User: The target is a bacterial Fido domain-containing protein.

Target sequence: MIQFPTLEEALELHQNLIQHFGGTKGIRDPGLLESALFRPQTGYYKDLAQMAAALMESLLLNHPFVDGNKRTAFFLTDIFLRMNGWKIKIEPQVGYHFIKKNLTGAEVRLPQIDKWIRKHLRRLRSETVS

Starting nanobody, numbered sequentially along the chain: QVQLVESGGGLVQPGGSLRLSCAASGFFLRLYESSWVRQAPGEGFEWVSSIDLGGNTNDGDSAKGRFTTSRDDAKNTLYLQMSNLQPEDTGVYYCATSFFLIWDSPPPSWGQGTQVTVSS

Reply: No binding has been measured; all structures and outcomes here are computed predictions.

User: The first step is L31->R + F100->Q in the binder. L31 rests against the target's E9 and I79, and F100 against its N16, L17, H20, F21 and F75. Is predicted binding tighter, looser or the same?

Reply: Far looser. The variant cannot be placed reliably on the target. Both replacements put polar groups against partly greasy surfaces, a plausible cause.

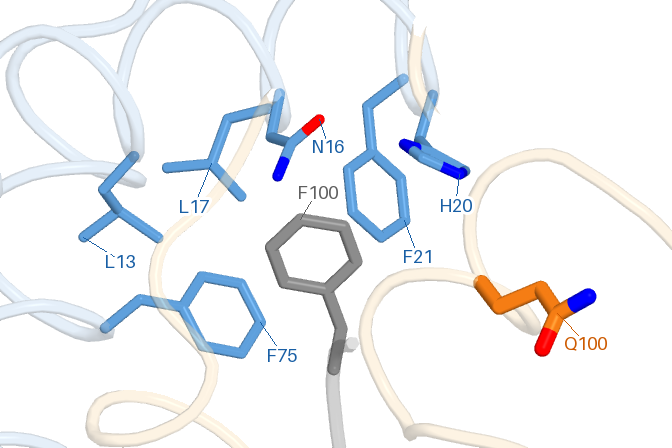
F100->Q, overlaid on the earlier pose near target L17, F21 and F75, with the old side chain gray, the new one orange and target residues blue. Throughout, dashed lines are the polar contacts of just the one model drawn; a bond that most other predictions lack is treated as absent in the text.

User: Next is G26->N + L53->F. G26 grazes the target's E12, while L53, in CDR2, lies against its I79, R82 and M83. Does the variant retain less predicted affinity than the working design, still the starting sequence?

Reply: Yes, far less. N26 stays peripheral, and F53 keeps only the target's R82. The ring may fit this helix less well than leucine.

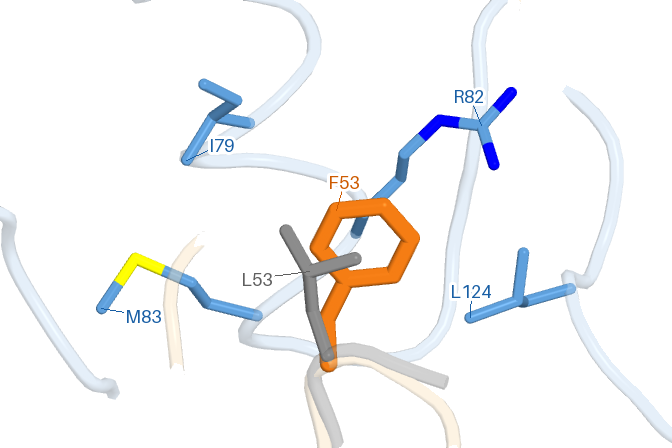
L53->F beside target I79, R82 and M83.

User: Consider G26->M + Y32->F + F100->M. Y32, in CDR1, touches the target's L13 and hydrogen-bonds to its N16; the other two sit as described. Is the binder expected to attach better?

Reply: No, less well. M26 remains marginal, F32 lacks the hydroxyl for that hydrogen bond, and M100 only brushes the target's F75 and D78. Either loss could be responsible.

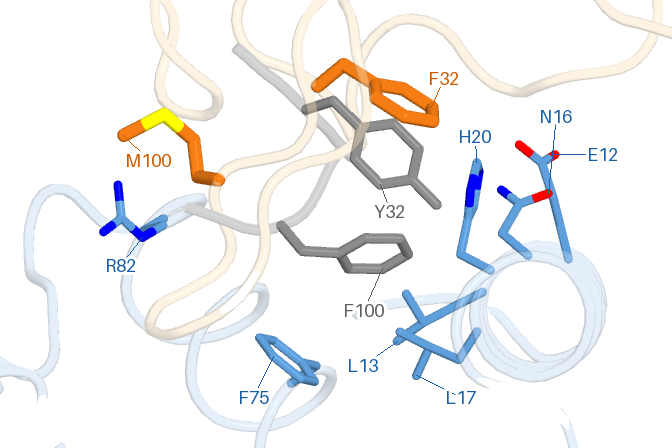
F100->M + Y32->F near target L13, N16, L17 and F75.

User: What is the predicted verdict on Y32->W + L53->G + F99->K? Besides Y32 and L53, this changes F99 in CDR3, which skims the target's N16 and H20.

Reply: Looser. W32 hydrogen-bonds to the target's E12 and touches its I79, but G53 and K99 make only faint contact. Losing the leucine's packing may outweigh the gain.

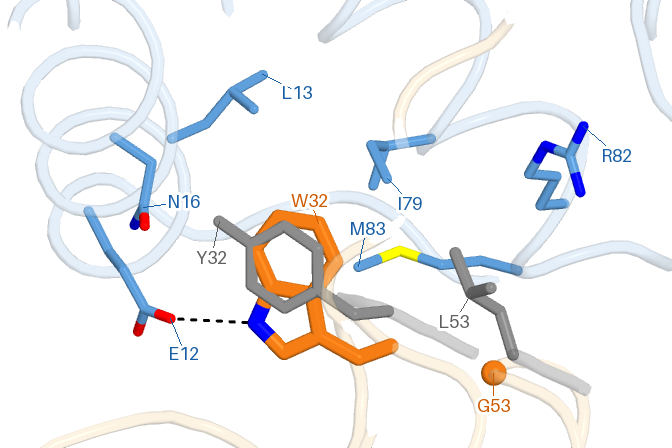
Y32->W + L53->G near target E12, I79, R82 and M83.

User: Take F99->W + L101->P + I102->T, all in CDR3. F99 skims the target's N16 and H20, L101 grazes its R82, and I102 sits on its F74 and F75. Does predicted affinity fall?

Reply: No, it stays about level, and the working design stands. W99 settles against the target's N16 and P101 against its R82, while T102 largely leaves the aromatic pair. Gains and losses may cancel.

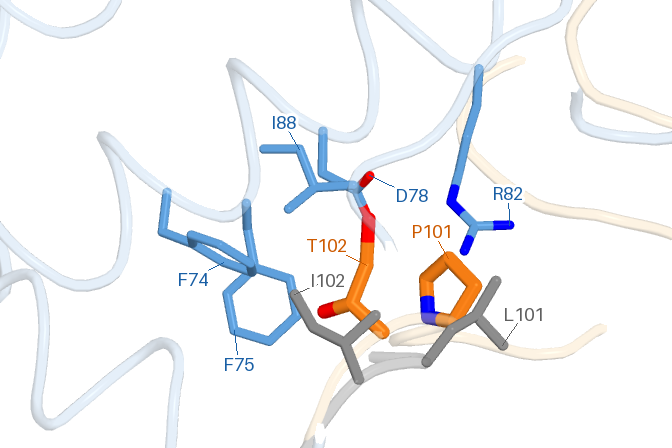
I102->T + L101->P near target F74, F75 and R82.

User: Now R30->Y + F100->P. R30 forms a salt bridge with the target's E9, hydrogen-bonds to its F4 backbone and touches its M83; F100 covers the patch around its L17. Is modelled attachment better?

Reply: No, far worse, with no dependable pose. Tyrosine cannot form the salt bridge, and proline may distort CDR3 as well as removing an aromatic ring.

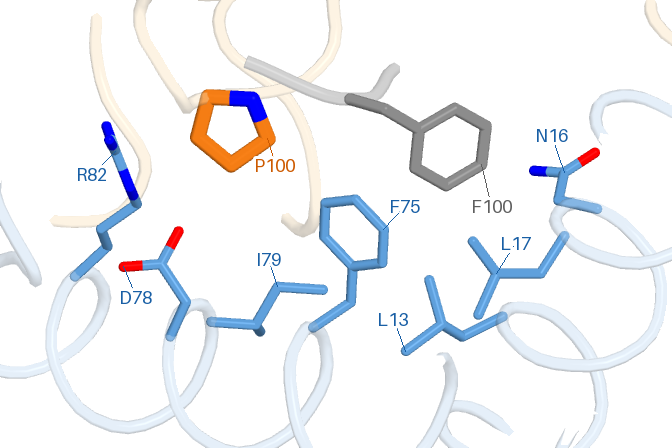
F100->P, overlaid on the earlier pose near target N16, L17 and F75.

User: R30->F + G54->L + F100->H changes those two again, plus G54, which just reaches the target's R82 and M83. Tighter, looser or the same in the prediction?

Reply: Far looser, and again the pose is uncertain. Lost charge at 30, added bulk at 54 or a more polar ring at 100 could each contribute.

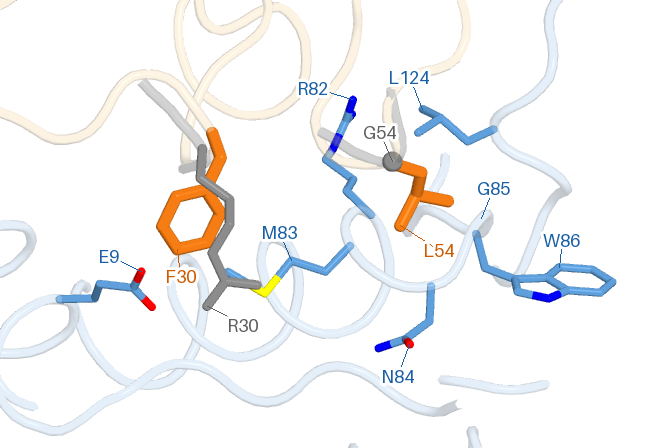
R30->F + G54->L, overlaid on the earlier pose near target E9, R82 and M83.

User: Then comes F28->H + L31->H + W103->D. F28 lies along the target's E8, E9 and E12, L31 on its E9 and I79, and W103 on its R71, F75, P92 and I99. Is less affinity expected?

Reply: Yes, far less, and no trustworthy pose emerges. Three hydrophobic side chains turn polar together, and aspartate seems especially ill suited to tryptophan's mostly nonpolar site.

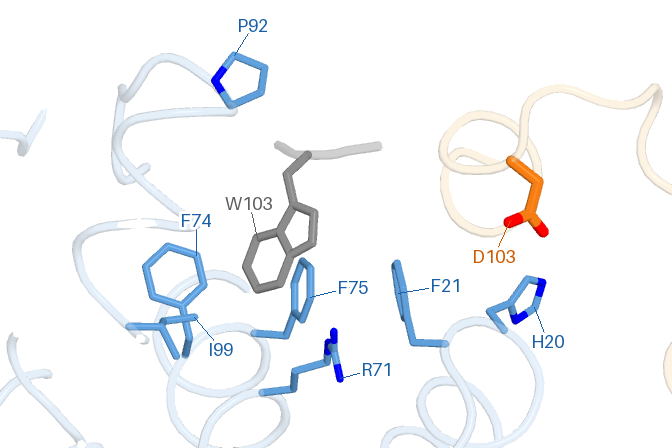
W103->D, overlaid on the earlier pose near target R71, F75, P92 and I99.

User: In Y32->R + N58->S, the outgoing Y32 contacts the target's L13 and N16, and N58, in CDR2, has no lasting partner. Is the binder predicted to attach better?

Reply: Yes, better, and this becomes the working design. R32 forms a salt bridge with the target's E12, and S58 hydrogen-bonds to its R125. A positive charge should suit that acidic helix, though either replacement may supply the gain.

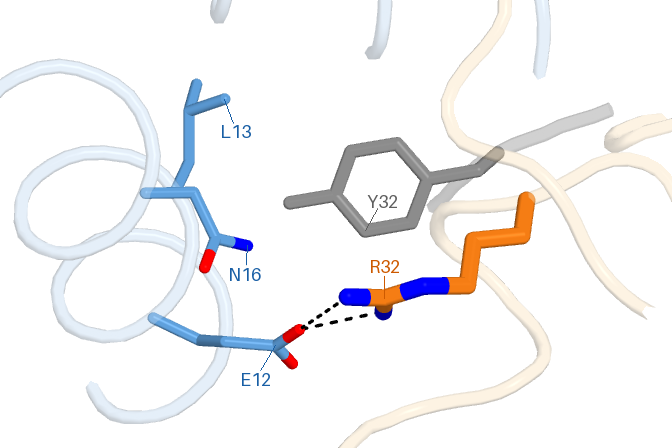
Y32->R beside target E12, L13 and N16.

User: Give a predicted verdict on L31->I + R32->Y. L31 now touches the target's E9, E12 and I79, and R32 pairs with its E12.

Reply: About the same, so the working design stays. I31 trades the target's E12 for M83, while Y32 hydrogen-bonds to its E12 and N16 and touches L13. These contacts may compensate for the salt bridge.

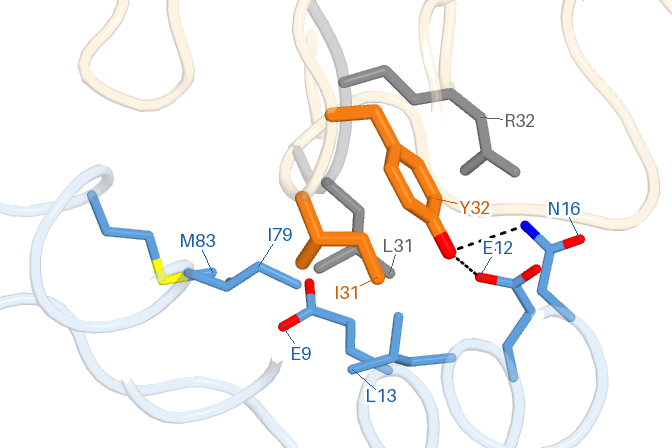
L31->I + R32->Y near target E9, E12, N16 and I79.

User: Next, L31->I + D52->N + F99->Y. L31 sits as before, D52 touches the target's L124 and forms a salt bridge with its R125, and F99 leans on its N16. Does computed affinity drop?

Reply: No, it rises, and all three replacements carry forward. I31 keeps leucine's partners, and N52 keeps the target's L124 without the salt bridge. Y99 hydrogen-bonds to the target's E12 and N16 and presses against both and L13. Its added hydroxyl is a likely contributor, but is not tested alone.

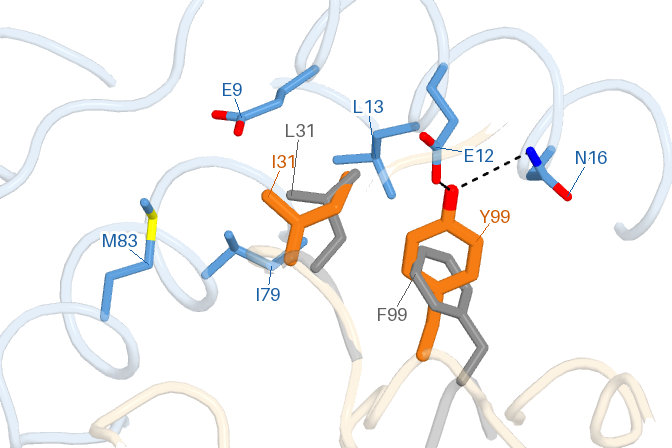
L31->I + F99->Y near target E12, L13, N16 and I79.

User: L53->G + G54->D + N56->D reworks CDR2. L53 covers the target's I79, R82 and M83, G54 makes a backbone-to-backbone hydrogen bond with its R82, and N56 touches its S126. Is predicted attachment better?

Reply: No, far worse. D54 keeps the backbone bond and reaches the target's G85, but G53 and D56 hardly make contact. Lost packing probably hurts, and two new charges may add to the cost.

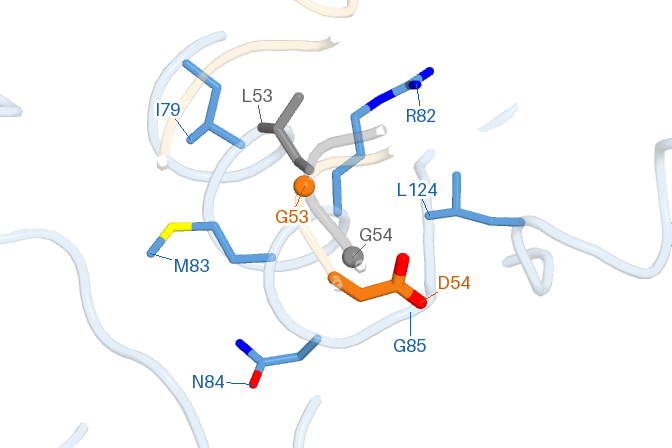
G54->D + L53->G near target I79, R82, M83 and G85.

User: What about G54->A + P106->G? G54 has that backbone bond, and P106, in CDR3, rests on the target's H20. Tighter, looser or the same, as modelled?

Reply: About the same, and neither replacement is kept. A54 preserves the bond, while G106 has no stable contact. The proline's packing appears modest in value, unless alanine offsets its loss.

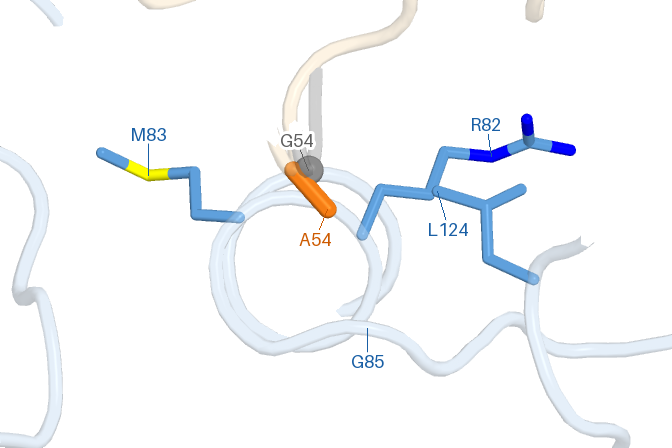
G54->A beside target R82, M83 and G85.

User: In G54->A + N56->I, G54 again starts bonded to the target's R82, and N56 against its S126. Does the variant retain less predicted affinity?

Reply: No, it holds more and becomes the working design. A54 and I56 keep the same partners, so the contacts do not explain the gain. The previous step hints that isoleucine matters, but P106->G clouds the comparison.

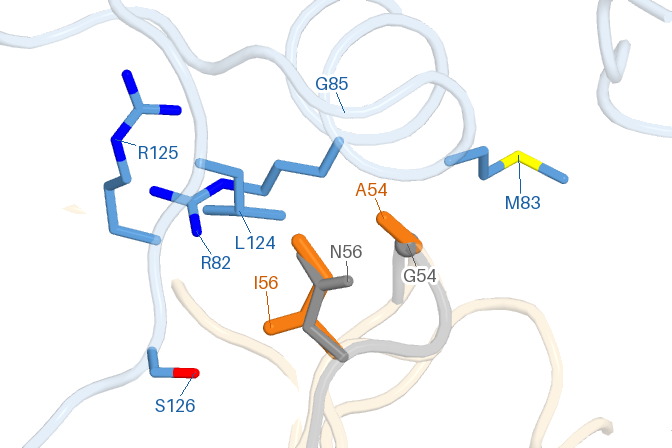
G54->A + N56->I near target R82, L124 and S126.

User: Consider L53->P + A54->D. L53 lies on the target's I79, R82 and M83, and A54 bonds to its R82 backbone. Is the binder expected to attach better?

Reply: No, far less well. P53 loses the target's I79, while D54 keeps the bond and meets its G85 and L124. The binder's S58 also lets go of the target's E127. Proline may strain the loop, or aspartate may be costly to bury.

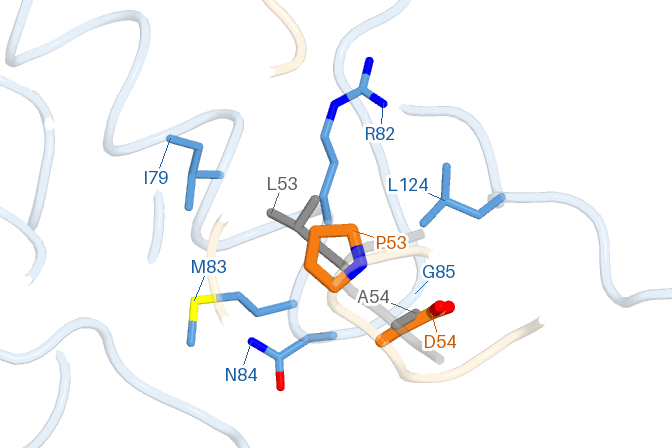
A54->D + L53->P near target I79, R82, G85 and L124.

User: Which design is best overall?

Reply: The one carrying L31->I + Y32->R + D52->N + G54->A + N56->I + N58->S + F99->Y. It is predicted to bind far better than the start, with a confidently modelled interface.

Final sequence: QVQLVESGGGLVQPGGSLRLSCAASGFFLRIRESSWVRQAPGEGFEWVSSINLAGITSDGDSAKGRFTTSRDDAKNTLYLQMSNLQPEDTGVYYCATSYFLIWDSPPPSWGQGTQVTVSS

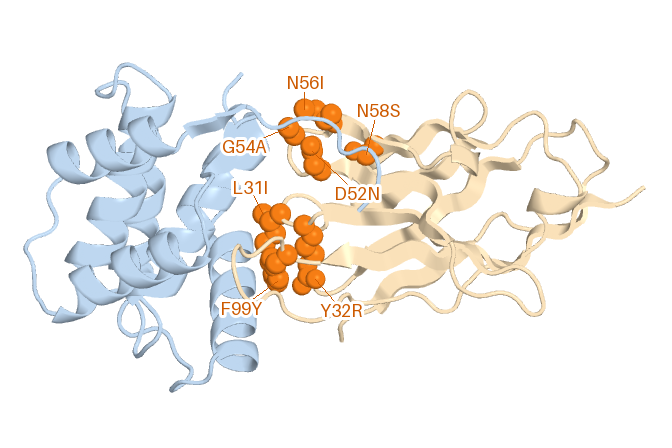
The whole final complex, with the target pale blue, the binder pale orange and side chains that differ from the start as orange spheres.

User: What does this target want from a binder?

Reply: Against its helix bearing E9, E12 and N16, the predictions favor binder R30 for a salt bridge, F28 and an aliphatic residue at 31 for packing, arginine or tyrosine at 32, and Y99 for hydrogen bonds.

In CDR2, they favor L53 against the target's I79, R82 and M83, a small residue at 54, and I56 and S58 along the target's tail. In CDR3, they favor hydrophobic side chains: L101 on the target's L17, F21 and F75, I102 on its F74 and I90, and W103 between its F75, P92 and I99.

They argue against replacing binder R30, L53 or F100, although F100 ends up resting on the target's R82 instead of its original patch. Polar residues at 31, aspartate at 103 and leucine or aspartate at 54 also look unfavorable. Every step combines replacements, so these single-position preferences remain inferences.